# Mutations in a minibinder against a DUF1844 protein

The target was a DUF1844 domain-containing protein from Nitrospirota.

Target sequence: MAESDAAHQAPAFPVTFSSFVISLGSSSLMLMGEKLDPQQQAVPVNLPQAKEIIDLLSVLEEKTKGNLTSEEQTVLRDMLYALRMKYVSLSSGK

Starting binder: DEEEEELWSELSPDERRFIVELRVFYRIAKAGGALSPELFQKILEEYSDFLSPAAKEFAERIFRAFKEVAERRRAQ

The predicted pose of the binder on its target:
């Protein structure tokens, strides 16, 4: 009976604001064709859904203005930059 | 890479999530972001006690690729 709780007794990695941003960014990247899992089959590109995540992160940037550590701000800003650059590249026919 | 697929197969679900997150850090840096190798190294040191040997090796491969990107940008 005690072995059923093993998953709760071995949480290895904390959930933070930066890890939340990275999780959303990874979803947007995969929707834009990035292969982040070495064994994952390619998924079809879905630019509208990738854009929705970019827009969500943009809202987060505005709502958290002035309340982020410098590390958190760098992660969010750099994520948005990378996602926007890839989105523009794909939407321009490349 | 066959070796990366073998390392991946040895990872727990939590370790796989961590590796994916490190790959995202790498992709951000490759796109021209300001994330530094020092931040990446601090993350690895902070989590090292939670990682199996396979996870550590996979993470170090990603870190080496990250450093190579940083070196090429500085040389240009």

All structures and binding outcomes here were predicted by computation, and none was measured experimentally.

## 1. Mutant R17Q, R23M, L39W

Making R17Q, R23M and L39W in the starting binder left predicted affinity about the same. Binder position 17 had no stable target contact in either form. Also on helix 2, R23 had packed against target L36 and hydrogen-bonded to its backbone, whereas methionine only grazed it. On helix 3, W39 kept the contact with target E71 and added V75, while binder R27 gained a hydrogen bond to the target K35 backbone. Gains and losses may have cancelled, and the starting design remained the current lead.

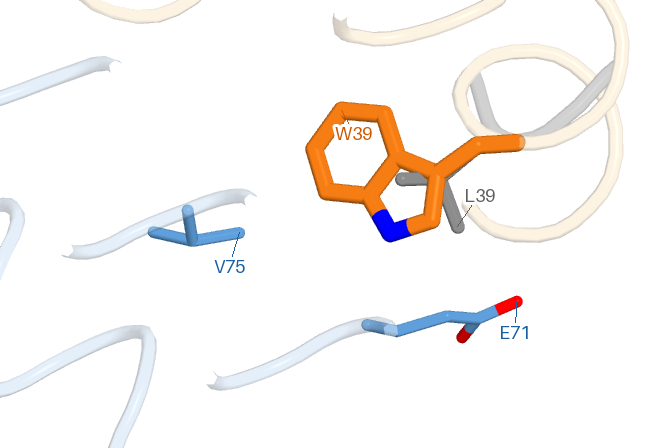
Binder mutation L39W, with the old side chain in gray, the new one in orange and target E71 and V75 in blue. In every panel, a dashed line is a polar contact in that particular model; the text goes by what most predictions agree on, which may be fewer bonds.

## 2. Mutant E15L

With E15L, predicted affinity fell sharply. The binder's glutamate, on helix 2, had only brushed target F13, yet the mutant could not be placed reliably on the target. So small a contact did not explain the loss. Glutamate was retained.

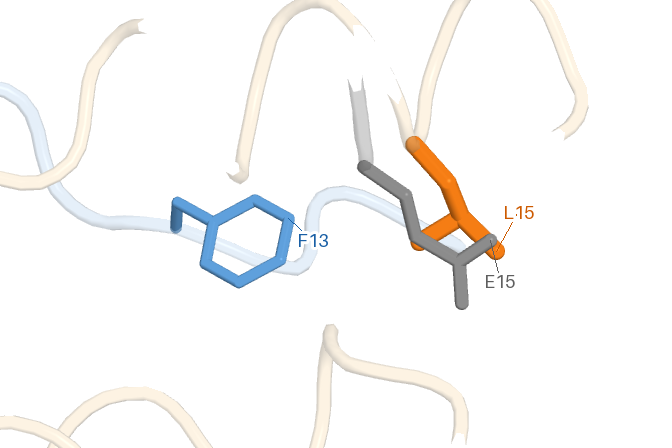
E15L near target F13, with the mutant laid onto the earlier design's pose.

## 3. Mutant W8I, F18W

Predicted affinity fell when W8I was combined with F18W, and both were dropped. In the current lead, W8 on helix 1 lay against target loop residues D37, P38 and Q39, and binder F18 against target F13. The mutant had no dependable bound structure. Losing a flat ring beside the proline or crowding the phenylalanine could each have been responsible.

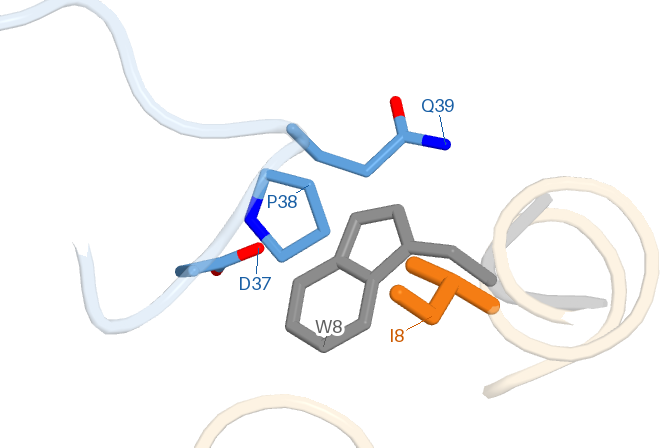
W8I beside target D37, P38 and Q39.

## 4. Mutant I28K, A34G

The pair I28K and A34G brought a large fall in predicted affinity. Binder I28 had rested on target D78 and M79, and the backbone of binder A34 had hydrogen-bonded to that same aspartate. The mutant's binding mode was uncertain. Lysine may have put a charge in a partly buried site, or glycine may have loosened the loop after helix 2. Neither was kept.

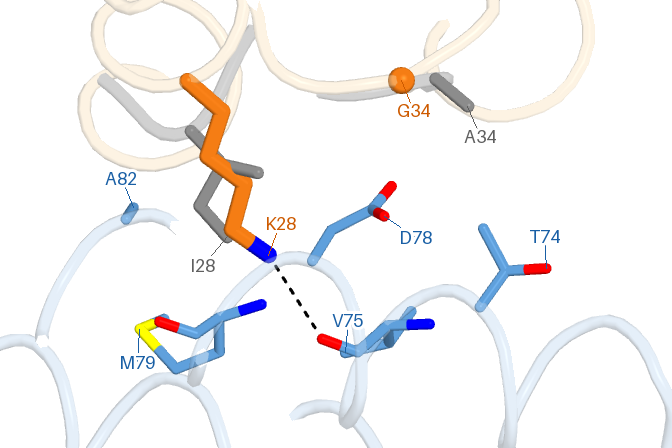
I28K and A34G with target T74, V75, D78, M79 and A82.

## 5. Mutant Y26L

Predicted affinity rose with Y26L, and this mutant became the current lead. Neither tyrosine nor leucine at this helix 2 position made a persistent target contact, so the interface offered no direct explanation. Leucine favors helices and may have improved the binder's own fold.

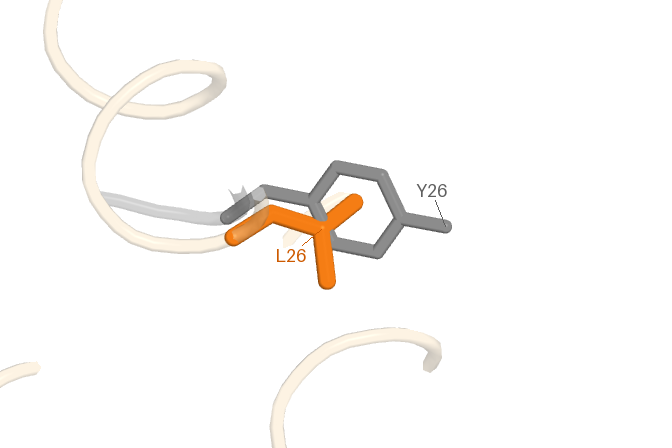
Y26L, with no target residue near enough to be drawn.

## 6. Mutant D14N

Adding D14N to the current lead made little difference to predicted affinity. Asparagine, early in helix 2, preserved the packing against target F13 and formed hydrogen bonds to the backbone of target A10 and P11. Its amide can donate such bonds, unlike aspartate, but here they may merely have replaced bonds to water. The mutation was not carried forward.

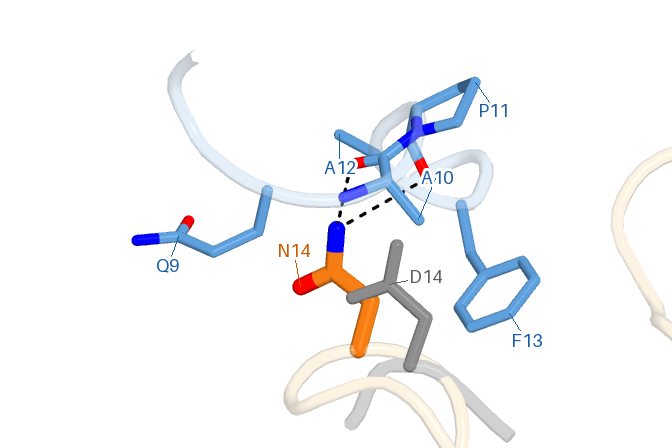
D14N alongside target Q9, A10, P11, A12 and F13.

## 7. Mutant F50Y

F50Y left predicted affinity essentially level, and the current lead stood. The binder's phenylalanine on helix 3 had contacted target F13 and P14, while tyrosine contacted target A12 and F13. An aromatic ring met the same loop either way, and the added hydroxyl appeared to be tolerated without benefit.

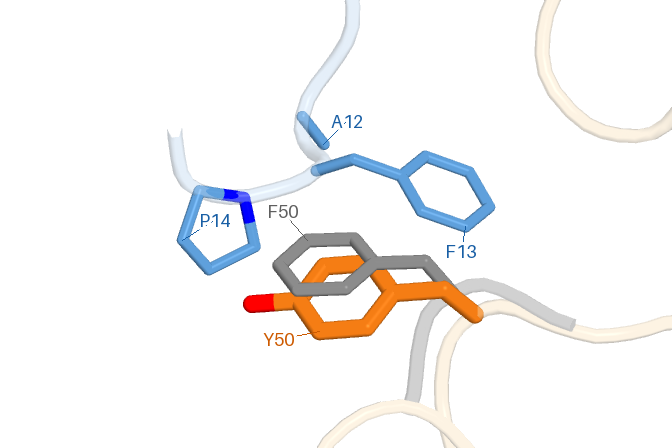
F50Y next to target A12, F13 and P14.

## 8. Mutant E21N, V24G, I28V

Together, E21N, V24G and I28V produced a large rise in predicted affinity, and all three joined Y26L in the current lead. Binder N21 kept the contact with target I22 and added S23. Binder V24 had packed against target I22, S26, L29, L36 and M79, whereas glycine only skimmed S26, L29 and L36. Binder V28 retained target D78 and M79 and also reached A82. Nearby, binder R27 gained packing against target L29, and binder L35 against target D78.

Each mutation shortened a side chain on one face of helix 2, which may have let the helix settle closer to the target. Removing the charge at position 21 could also have helped, but the individual contributions were not separated.

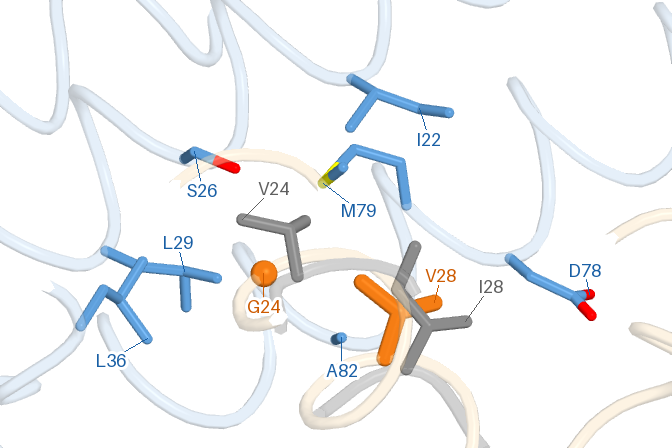
V24G and I28V among target I22, S26, L29, L36, D78, M79 and A82.

## 9. Mutant E15Y, G32S

When E15Y was paired with G32S, predicted affinity fell steeply, and the mutant was discarded. Both mutations turned marginal contacts into packing, binder Y15 against target F13 and binder S32 against target D78. However, among other shifts, the binder's A34 backbone lost its hydrogen bond to target D78. Serine may have distorted a turn suited to glycine, or the glutamate may have been needed, as E15L had suggested.

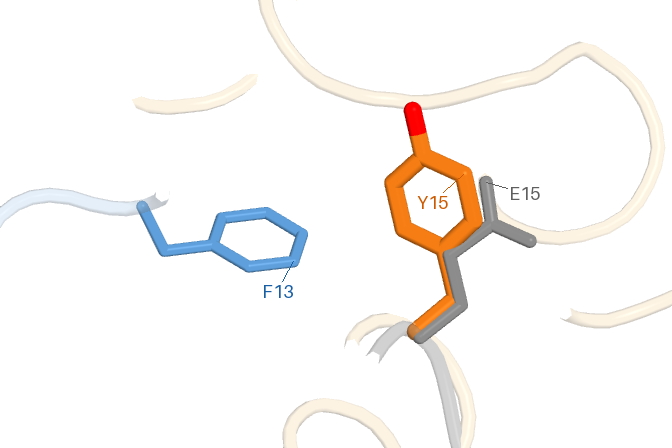
E15Y beside target F13.

## 10. Mutant L51G

L51G alone caused a large fall in predicted affinity and was not kept. The leucine, in the loop after binder helix 3, had packed against target F13, and glycine made no lasting contact. Binder D14 also lost target F13, binder Y47 lost its hydrogen bond to target P14, and binder R27 lost target L29. The leucine probably both covered the target's aromatic ring and held neighboring side chains in place.

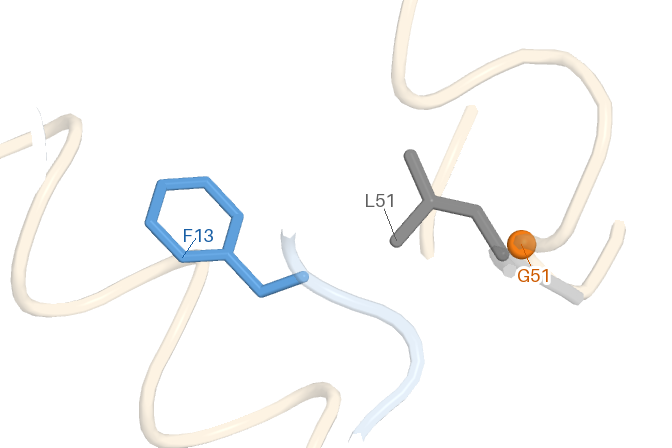
L51G near target F13.

## 11. Mutant Y47E

Under Y47E, predicted affinity fell far below that of the current lead. The tyrosine on helix 3 had packed against target F13 and P14 and hydrogen-bonded to the target's P14 backbone and S19. Glutamate kept only the F13 contact, and binder R27 and A31 lost their packing against target L29 and A82, respectively. A carboxylate has neither a ring nor a hydrogen-bond donor, which likely made it a poor substitute. Tyrosine stayed.

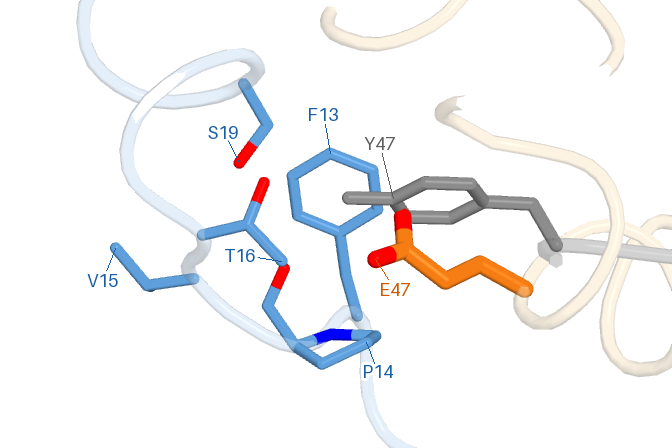
Y47E with target F13, P14, V15, T16 and S19.

## 12. Mutant F18L, Y47R

Combining F18L with Y47R lowered predicted affinity, so neither was adopted. Both new side chains still touched target F13, but arginine lost the tyrosine's packing against target P14 and its hydrogen bonds. The resemblance to Y47E suggested that a flexible side chain of either charge fitted poorly here, although F18L may have contributed.

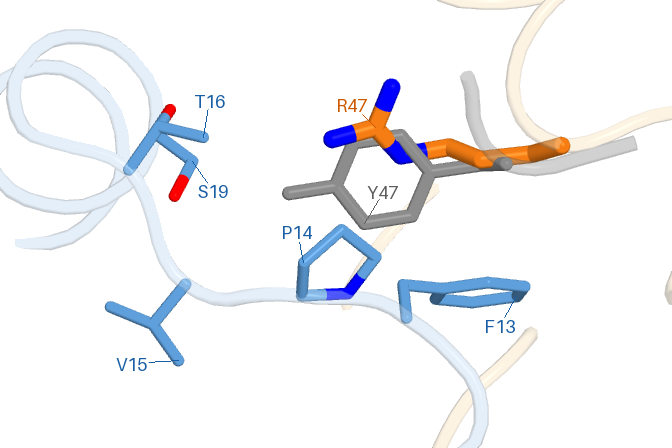
Y47R facing target F13, P14, V15, T16 and S19.

## 13. Mutant N21A, G32A, Y47W

The mutant carrying N21A, G32A and Y47W showed a sharp fall in predicted affinity and was set aside. No reliable complex emerged. In the current lead, N21 met target I22 and S23, G32 grazed target D78, and Y47 engaged target F13, P14 and S19. Lost packing at position 21, a strained loop at 32 and a bulkier ring without the hydroxyl at 47 were all plausible causes.

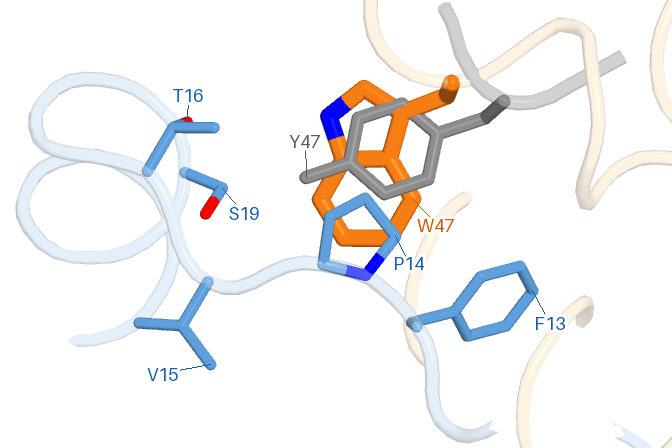
Y47W near target F13, P14, V15, T16 and S19.

## 14. Mutant W8N, V28Y, Y47W

With W8N, V28Y and Y47W, predicted affinity again fell heavily, leaving the current lead in place. The binder's position on the target was unresolved, so only the old contacts offered clues. Asparagine removed the ring that had lain on target D37, P38 and Q39. Tyrosine may have overfilled the valine's site at target D78, M79 and A82, and tryptophan may not have reproduced the hydrogen bonds of binder Y47.

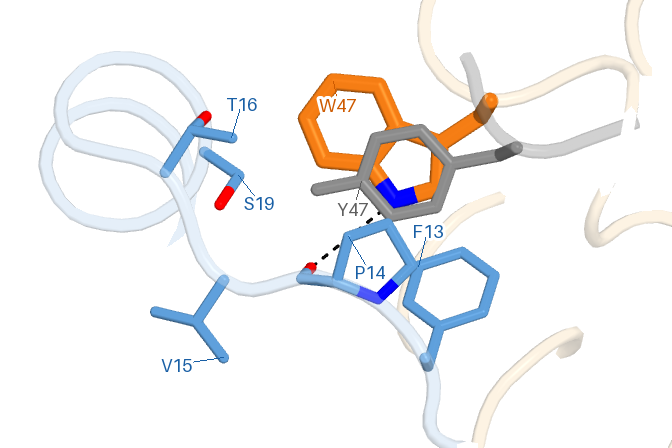
Y47W shown with target F13, P14, V15, T16 and S19.

## 15. Mutant W8F, F50Y

W8F and F50Y together raised predicted affinity, and the mutant became the current lead. Binder F8 kept the contacts with target D37, P38 and Q39, and binder Y50 those with target A12, F13 and P14. The backbone of binder E5 gained a hydrogen bond to target Q39, perhaps because the smaller ring let helix 1 approach. F50Y alone had been neutral, which pointed toward W8F, but that comparison came from an earlier lead and did not settle the credit.

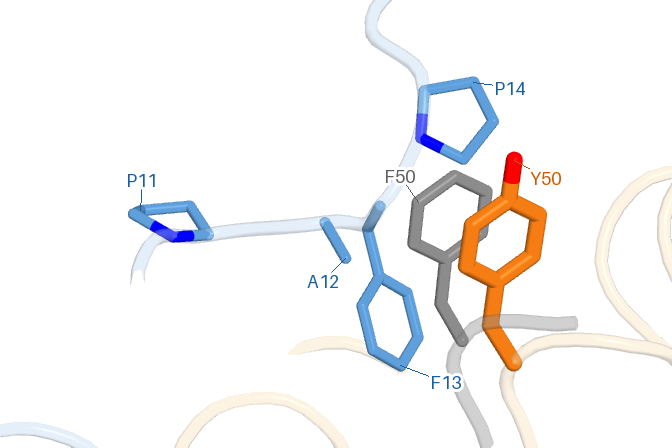
F50Y alongside target P11, A12, F13 and P14.

## 16. Mutant V20I, R27S, A31I

Predicted affinity held roughly steady with V20I, R27S and A31I, and none was carried forward. Binder I20 met target M30, L36 and D37, as valine had. Binder R27 had packed against target L29 and E34 and formed a salt bridge with E34, while lying near the like charge of target K86. Serine offered only a hydrogen bond to E34. Binder I31 kept target A82 and added K86, but binder L35 lost target T74 and V75. These changes apparently balanced.

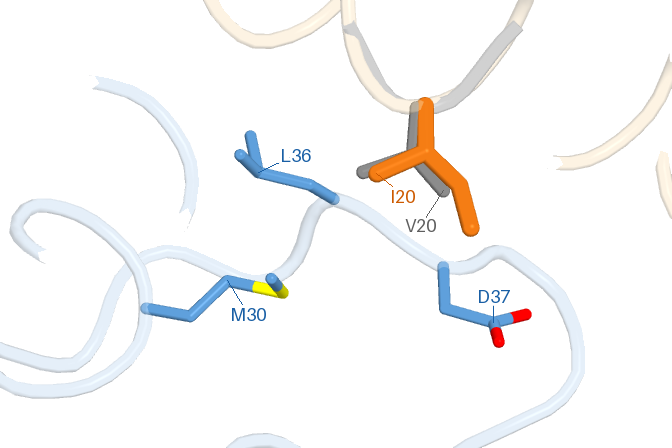
V20I beside target M30, L36 and D37.

## 17. Mutant V28F, A34V

After V28F and A34V, predicted affinity fell sharply, and both were rejected. Binder F28 kept target M79 and A82 and reached L29 and L83, but left D78. Binder V34 lacked the alanine's backbone hydrogen bond to target D78. Although binder N21 gained a hydrogen bond to target S26, binder V20, R23 and R27 lost contacts with target M30, K35 and L29, respectively. The large ring may have displaced helix 2, or the branched valine may have bent the following loop.

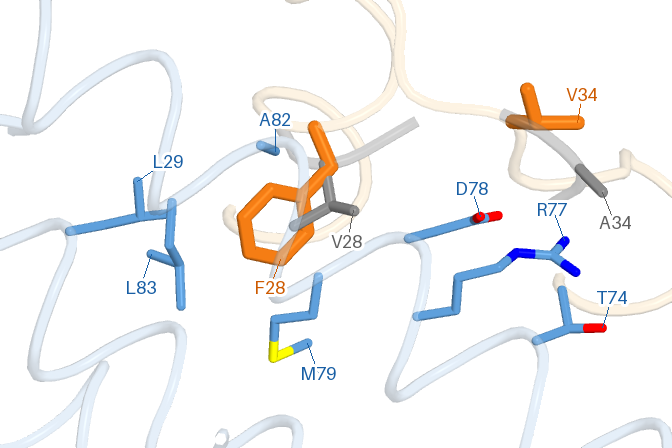
V28F and A34V among target L29, T74, R77, D78, M79, A82 and L83.

## 18. Mutant R27S

On its own, R27S made predicted affinity fall, and arginine was retained. Serine hydrogen-bonded to target E34 but gave up the salt bridge and the packing against target L29 and E34. Those interactions seemingly outweighed any repulsion from target K86. The result also implied that V20I, A31I or both had compensated for this loss in mutant 16.

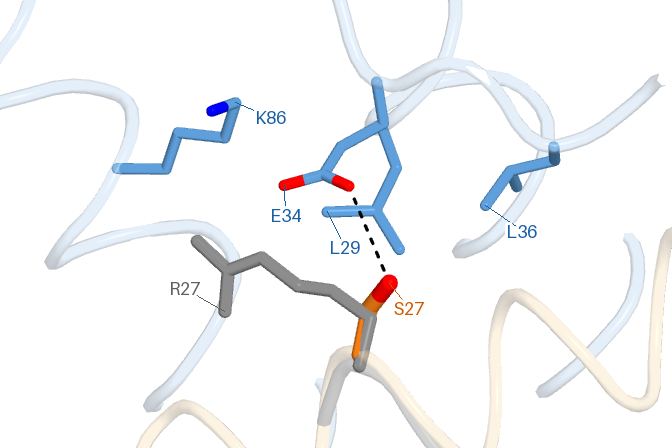
R27S with target L29, E34, L36 and K86.

## 19. Mutant P13Q, L39G, K42S

The combination of P13Q, L39G and K42S led to a large fall in predicted affinity and was not adopted. Binder position 13 had no consistent target contact before or after. On helix 3, L39 and K42 had both packed against target E71, with the lysine forming a salt bridge, whereas glycine and serine scarcely reached it. Binder R23 also lost its hydrogen bond to target K35. Releasing the target glutamate was a likely cause, though glycine could also have destabilized the helix.

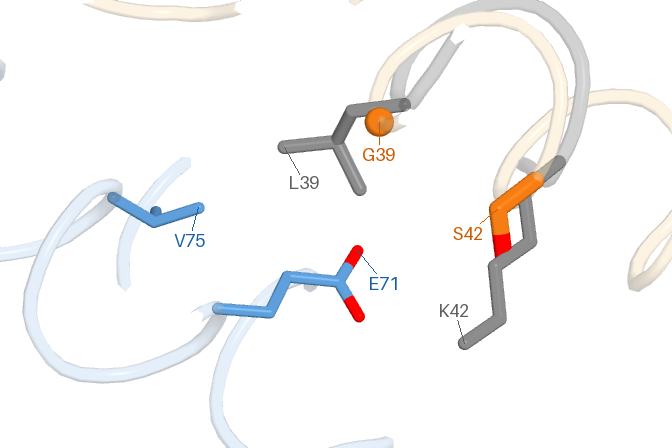
L39G and K42S near target E71 and V75.

## Final design

The best design was mutant 15, which carried W8F, E21N, V24G, Y26L, I28V and F50Y. Its predicted affinity was far above that of the starting binder, and its interface was modelled with confidence.

Final sequence: DEEEEELFSELSPDERRFIVNLRGFLRVAKAGGALSPELFQKILEEYSDYLSPAAKEFAERIFRAFKEVAERRRAQ

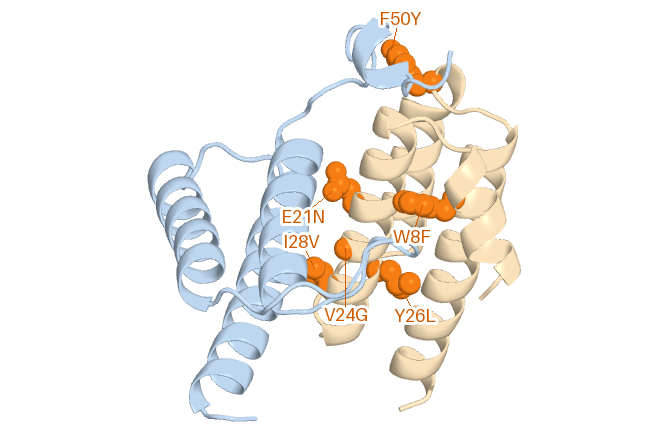
The whole final complex, with the target in pale blue, the binder in pale orange and side chains that differ from the start as orange spheres.

## What the target wanted from a binder

Around target F13 and P14, the predictions favored an aromatic and hydrophobic cluster of binder F18, Y47, L51 and phenylalanine or tyrosine at 50. Single mutations supported the hydrogen-bonding tyrosine at 47, the leucine at 51 and, for unclear reasons, the glutamate at 15. Against target D37 to Q39, the favored designs had an aromatic residue at binder position 8, with phenylalanine in the best.

Along helix 2, the predictions preferred the compact set N21, G24 and V28, with valine or isoleucine at 20 and leucine at the noncontacting position 26. Polar anchors completed the interface: binder R27 paired with target E34, binder K42 with target E71, and the binder's A34 and L35 backbone with target D78.

The predictions argued against charged residues at binder position 47 and against truncating R27 or L51. Bulky or charged residues at 28, substitutions at loop positions 32 and 34, and truncation of L39 and K42 also accompanied falls in predicted affinity, though only in combined mutants. Overall, a close fit that preserved the polar anchors appeared to matter more than added contacts.